Editing a minibinder against a BCR family protein

The target is a BCR family protein from the Terrabacteria group, possibly a single domain of it.

Target sequence: MPASYAASKEDLLRRLKKIEGQVKGIQRMVDEEQYCVDVMIQIAAVRAALNKVGTIIFEHHTRGCLKYAMEEGKVDEMVDELIQVMGKFGS

Starting binder sequence: MSITDELMDIVDDTFDFVLDFMEEVQDNGGADGDTYLLANKIAFDLIEADLQTVRRIYKRYQQ

Computed backbone of the complex, before any changes:
């Protein structure tokens, strides 16, 4: 069965490929012993990009789960679960 | 349209806004990590608030 985020697969992979390049850039900055604050800023940019990727995936998960829960009358339980998952993801 | 369909549209709109917001913060290249951290917290707070609101409306107006 296709994953819930299958429709965004190409966008997710494109974003992850850019993130891979950003991480390689950080490796070079560390090897060159660049100023630590400059390295930390680039780390923050990578974290933001990864958070965006995670939020796209969570969107797809949320849409599928919530639609099912409304059809089955289990919205209370599902919303609680989604918030709990989001808390683990965002920490 | 069913209330379920309308509520799903609200969820979709919230995610669209949040994803655009996160992209704008990324594109502006925040000056420090605190900006990225704050934007992420705002984004997730908005999603949580939306889900709580959608649940409340569903429970109140569903048959």
């Amino acid at each position: 069965m296709p994953a819930s985020y299958a429709a965004s697969k190409e966008d997710l992979l494109r974003r992850l490929k850019k993130i891979e390049g950003q991480v390689k850039g950080i490796q070079r900055m560390v090897d060159e012993e660049q100023y630590c604050v400059d390295v930390m800023i680039q780390i923050a940019a990578v974290r933001a990009a990864l958070n965006k990727v995670g939020t796209i995936i969570f969107e797809h998960h949320t849409r599928g789960c919530l639609k099912y829960a409304m059809e089955e009358g289990k919205v209370d339980e599902m919303v609680d679960e989604l918030i709990q998952v989001m808390g683990k993801f965002g920490s | 349209m069913s209330i379920t369909d309308e509520l799903m549209d609200i969820v979709d709109d919230t995610f669209d806004f949040v994803l655009d917001f996160m992209e704008e913060v990324q594109d502006n290249g925040g000056a420090d990590g605190d900006t990225y951290l704050l934007a992420n917290k705002i984004a997730f707070d908005l999603i949580e608030a939306d889900l709580q609101t959608v649940r409340r409306i569903y429970k109140r107006y569903q048959q």

The starting design is a 63-residue minibinder that lays two helices against a largely helical target surface. Its first helix runs from the target's M70 to A48, with the binder's F15, L19 and M22 gathered around target T55. Its second helix returns past target A44, N51, M86 and I83, ending in salt bridges near target D76.

All structures and binding outcomes here are computational estimates, and none has been measured. Each trial edits the binder and is compared with the parent sequence, the best design up to that point.

Trial 1. What happens when M8E, Q26F and Q52I are made together?

Prediction: The combination is expected to reduce affinity, and it is dropped. In the parent sequence, the binder's M8 rests on target R63, L66 and M70, its Q26 on target A48, and its Q52 on target I83. The edited binder cannot be placed reliably, so its contacts are unknown. Putting a charge against leucine and methionine could be costly, but no edit can be singled out.

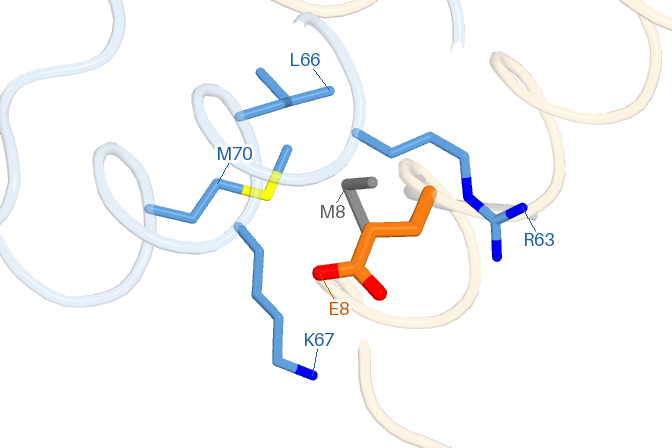
M8E with target R63, L66, K67 and M70; in close-ups, the old side chain is gray, the new one orange and the target's residues blue. Dashes in these pictures mark polar contacts in a single prediction; the discussion ignores those that don't recur across predictions.

Trial 2. What does G33Q do in the second helix?

Prediction: Affinity is expected to stay about the same, so the parent sequence stands. Glycine hardly reaches target A44, whereas glutamine lies against it. An added contact need not bring a gain.

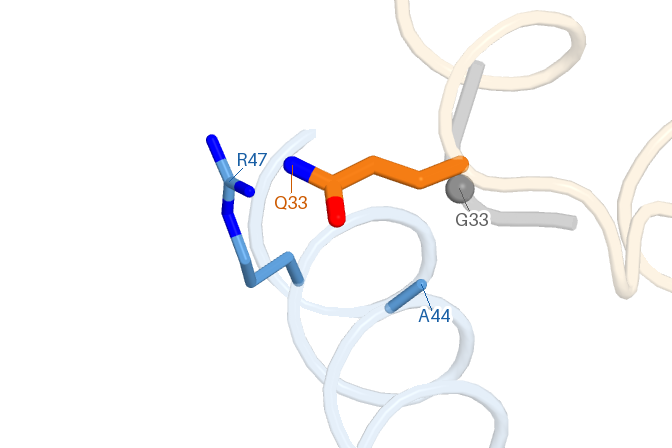
G33Q with target A44 and R47.

Trial 3. How do V11I, K41R and E48M fare as a set?

Prediction: They are predicted to improve binding, and all are carried forward. The binder's I11 keeps valine's contact with target L66 and also reaches T62. Neither side chain at binder position 41 touches the target consistently. M48 meets target I83 and M86 as glutamate did, but without bringing a charge to these nonpolar residues. Packing grows around target F58, L66 and L82, while the binder's R55 and Y58 lose hydrogen bonds to the target backbone. A better hydrophobic fit is plausible, though the credit belongs to the set.

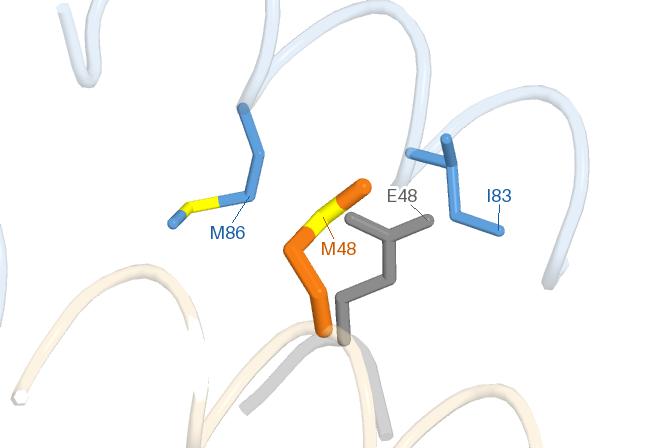
E48M with target I83 and M86.

Trial 4. What follows from combining E23Y, Y36W and I47L?

Prediction: A large reduction in affinity is expected, and the set is discarded. Beforehand, the binder's E23 forms salt bridges with target R15 and K52, its Y36 covers target A44, A45 and A48, and its I47 meets target F58 and M86. Afterward there is no dependable model of the complex. Tyrosine cannot form those salt bridges, but the other edits could matter as much.

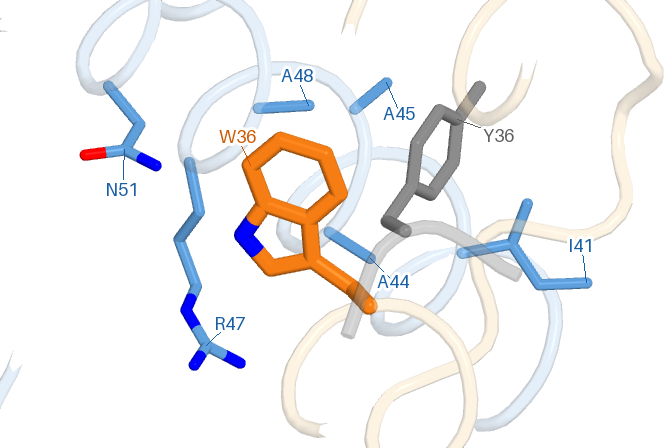
Y36W with target I41, A44, A45, R47, A48 and N51.

Trial 5. What is the effect of M48A?

Prediction: This edit is predicted to impair binding, so methionine stays. Alanine only grazes target I83 and M86, where methionine fits against both. The binder's I47 also loses target F58, and its L7 loses target L66. The patch seems to need a side chain long enough to reach it.

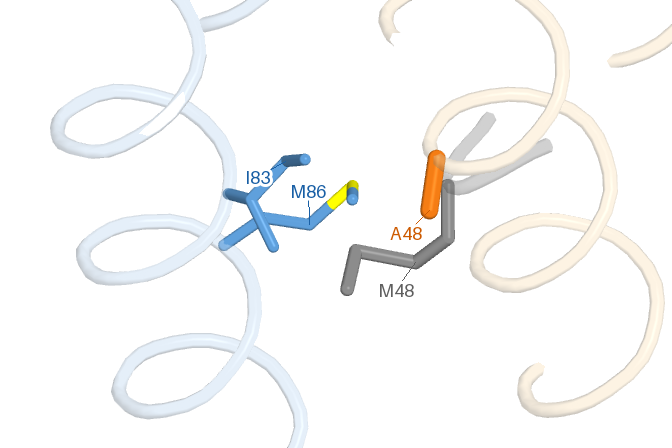
M48A with target I83 and M86.

Trial 6. How does the binder respond to N40S?

Prediction: Serine is expected to enhance affinity and joins the parent sequence. It keeps asparagine's hydrogen bond to target N51 and also nestles against that residue. The binder's Q26, L37 and F44 gain contacts with target A49, R47 and N51, respectively, although its M48 loses target I83. A smaller polar side chain may let the helices settle closer.

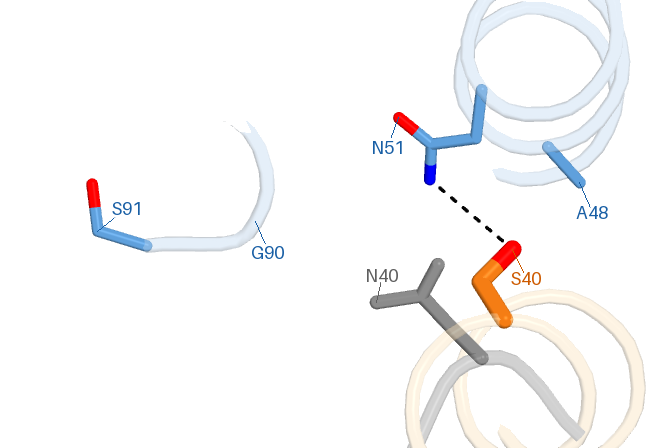
N40S with target A48, N51, G90 and S91.

Trial 7. What does I47L do by itself?

Prediction: It is predicted to impair binding severely and is not kept. Isoleucine touches target F58 and M86, while leucine retains only M86. The two side chains are the same size but branch at different carbons, suggesting that shape matters here. This edit may also account for much of the loss in trial 4.

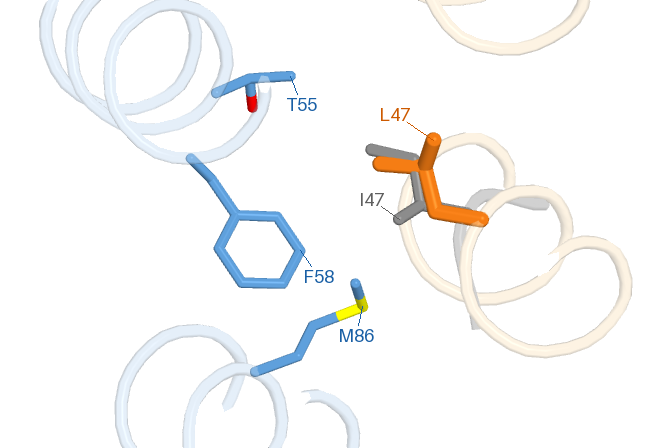
I47L with target T55, F58 and M86.

Trial 8. What comes of A31L in the loop between the helices?

Prediction: Little change in binding is predicted, and alanine remains. Both side chains merely brush target I41, so the extra hydrophobic bulk finds almost nothing to cover. A new contact between the binder's Q26 and target K52 brings no evident benefit.

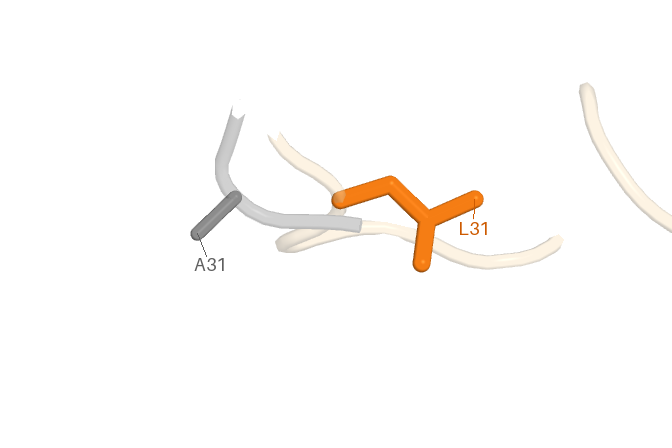
A31L, with no target residue close enough to be drawn.

Trial 9. How does Y36Q affect the interface?

Prediction: The edit is predicted to improve binding and is retained. Tyrosine lies across target A44, A45 and A48, whereas glutamine only skims the last two. The binder's L37 now reaches target A48, and its Q26 trades contact with target A49 for a hydrogen bond to the A48 backbone. Removing the ring may give these neighbors room to fit a surface of small side chains.

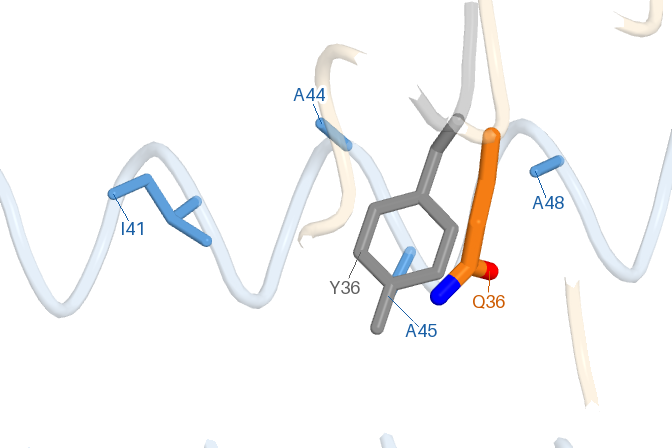
Y36Q with target I41, A44, A45 and A48.

Trial 10. What happens with L19A in the first helix?

Prediction: Alanine is expected to reduce affinity, so leucine is kept. Leucine sits against target K52, T55 and I56, with a backbone hydrogen bond involving K52. Alanine leaves only a faint touch on K52. The binder's M22 also loses target T55, and its L37 loses target A48. The shorter side chain probably leaves a gap that a new contact between binder L51 and target F58 cannot offset.

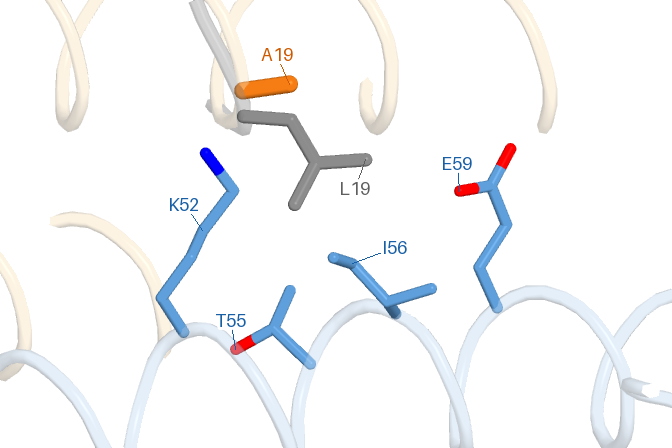
L19A with target K52, T55, I56 and E59.

Trial 11. Does Q52E change the picture?

Prediction: It is predicted to impair binding and is set aside. Both side chains contact target I83, so that contact alone does not explain the result. The binder's R55 and Y58 regain hydrogen bonds to the target backbone, but its L7, I11 and M22 lose packing. A negative charge may be unwelcome beside nonpolar I83 and the target's nearby acidic D80.

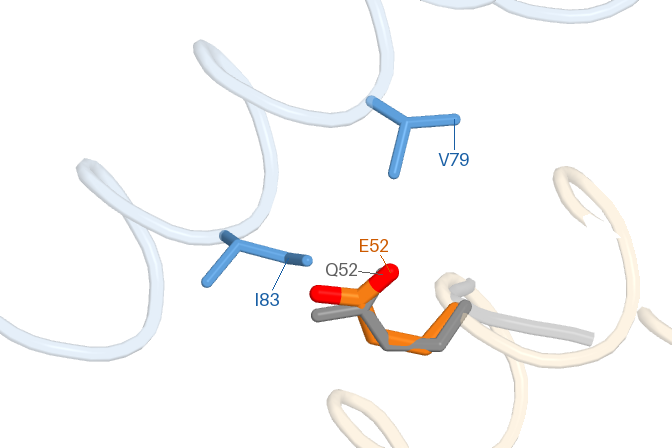
Q52E with target V79 and I83.

Trial 12. What is the joint effect of T4E, Q26E and Q36P?

Prediction: Together they are expected to reduce affinity, and none is kept. The binder's E4 touches target M70 as threonine did. E26 gives up glutamine's packing and backbone hydrogen bond at target A48 for a salt bridge with target K18. P36, like glutamine, has little contact, and proline can distort a helix. The first helix also loses packing on target T62 and L66. The individual costs cannot be separated.

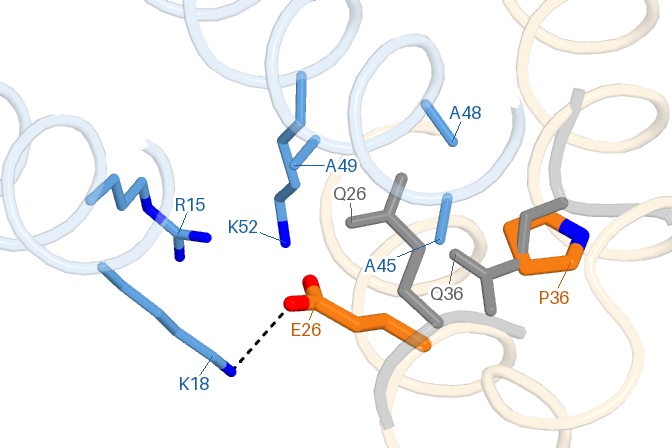
Q26E and Q36P with target R15, K18, A45, A48, A49 and K52.

Trial 13. Where do I11K, F15S and Y58H leave the design?

Prediction: These edits are predicted to impair binding greatly, so the parent sequence is unchanged. In it, the binder's I11 meets target T62, its F15 spans target T55, F58, E59 and T62, and its Y58 rests on target M70 and V75. The variant yields no trustworthy placement. Each replacement is more polar, so lost hydrophobic packing is a likely shared cause.

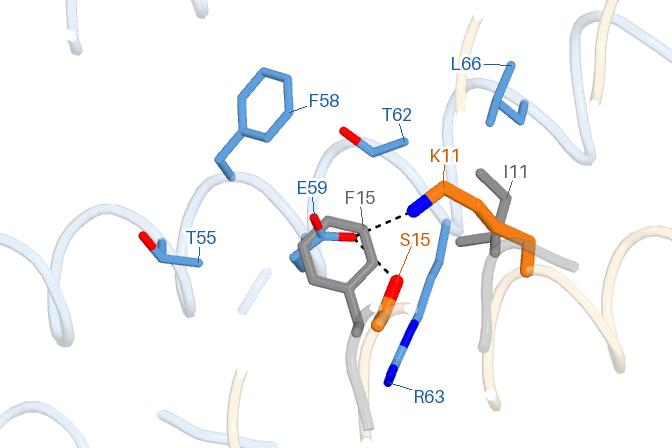
F15S and I11K with target T55, F58, E59, T62, R63 and L66.

Trial 14. What results from I3W, L7A and L37F together?

Prediction: Affinity is expected to be sharply reduced, and the edits are left behind. The binder's W3 lies against target M70, which isoleucine scarcely reached. However, A7 gives up leucine's packing on target L66 and M70, and F37 keeps only target R47, losing A44 and A48. The new tryptophan contact apparently cannot compensate, though the blame cannot be assigned to one edit.

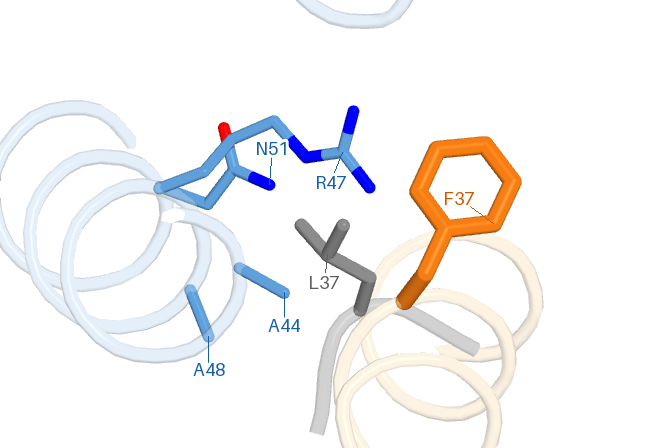
L37F with target A44, R47, A48 and N51.

Trial 15. How does D12G play out?

Prediction: Binding is predicted to be essentially unchanged, and aspartate stays. Its salt bridge with target R63 disappears, leaving glycine hardly in contact. The pair may contribute little because water competes for both charges.

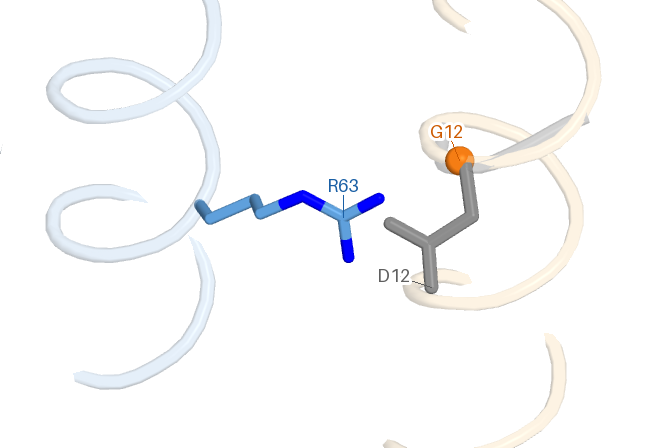
D12G with target R63.

Trial 16. What does L37D do in the second helix?

Prediction: Aspartate is expected to reduce affinity substantially and is not adopted. It forms a salt bridge with target R47, replacing leucine's packing on target A44, R47 and A48. Contacts shift elsewhere too, with binder M48 regaining target I83 and binder L7 and I11 losing target L66 and T62, respectively. Together with trial 14, this suggests that leucine's nonpolar fit across both alanines matters more than reaching the arginine.

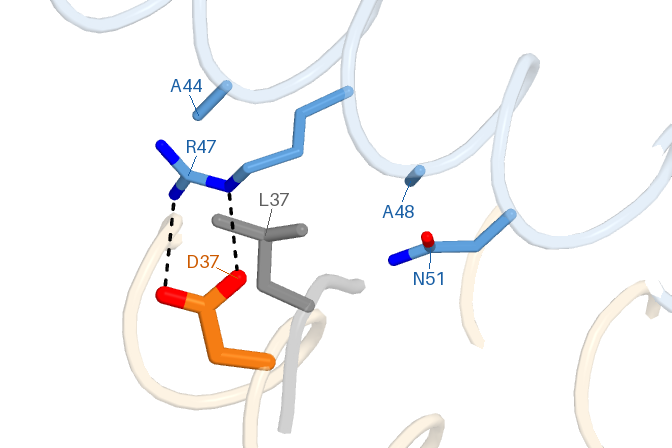
L37D with target A44, R47, A48 and N51.

Trial 17. What is the outcome of M22F?

Prediction: The ring is predicted to impair binding severely, so methionine remains. Phenylalanine keeps contact with target K52 and T55 but loses N51. The binder's L19 also loses its packing and hydrogen bond at target K52, and its Q26 loses the bond to the target A48 backbone. A rigid ring may push neighbors away where flexible methionine can adapt.

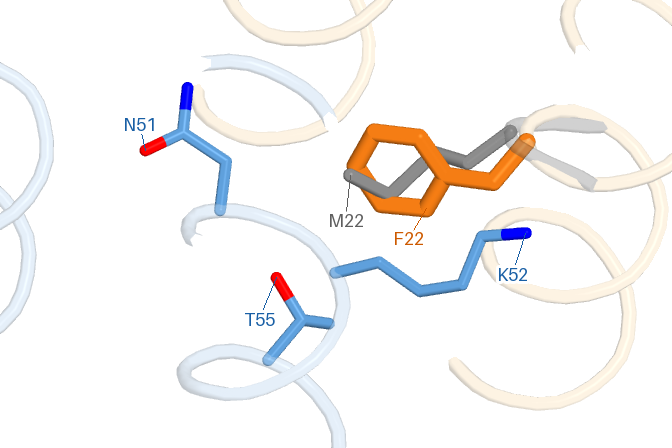
M22F with target N51, K52 and T55.

Trial 18. What does D34F do near the start of the second helix?

Prediction: It is expected to enhance affinity and is kept. Aspartate scarcely touches target I41 and A44, while phenylalanine lies against both and reaches target M40. The gain probably comes from covering a hydrophobic patch that the short, charged side chain left open.

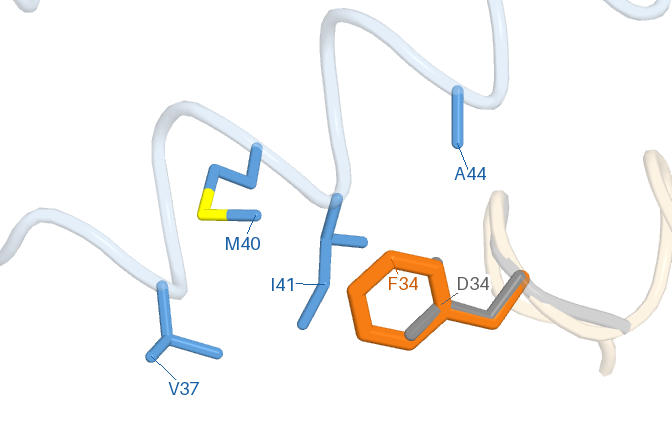
D34F with target V37, M40, I41 and A44.

The best design overall carries V11I, D34F, Y36Q, N40S, K41R and E48M. It is predicted to bind far better than the starting design, and its interface is modelled with confidence.

Final binder sequence: MSITDELMDIIDDTFDFVLDFMEEVQDNGGADGFTQLLASRIAFDLIMADLQTVRRIYKRYQQ

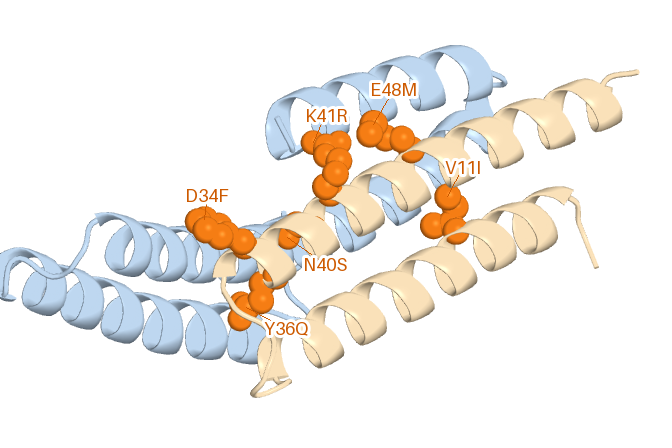
The whole final complex, with the target pale blue, the binder pale orange and side chains that differ from the start as orange spheres.

For this target, the predictions favor closely fitted hydrophobic side chains on both binder helices. The clearest cases are leucine at binder position 19 against target K52, T55 and I56; flexible methionine at 22 beside target N51; phenylalanine at 34 on target M40, I41 and A44; leucine at 37 across target A44, R47 and A48; isoleucine at 47 against target F58 and M86; and methionine at 48 on target I83 and M86. The binder's L7, M8, I11, F15 and Y58 extend this packing, though they are edited only in groups, and its F44 does so without being tested.

Polar residues are favored at selected binder positions: glutamine over tyrosine at 36, small serine at 40 to hydrogen-bond with target N51, and neutral glutamine over glutamate at 52. Salt bridges from the binder's E23, R55 and K59 persist, but their individual worth is unknown, and the one from its D12 appears dispensable.

The predictions argue against shrinking binder positions 19 or 48 to alanine, placing a ring at 22, swapping isoleucine for leucine at 47, or introducing an acid at 37 or 52. They favor added bulk where it covers a nonpolar patch without displacing its neighbors.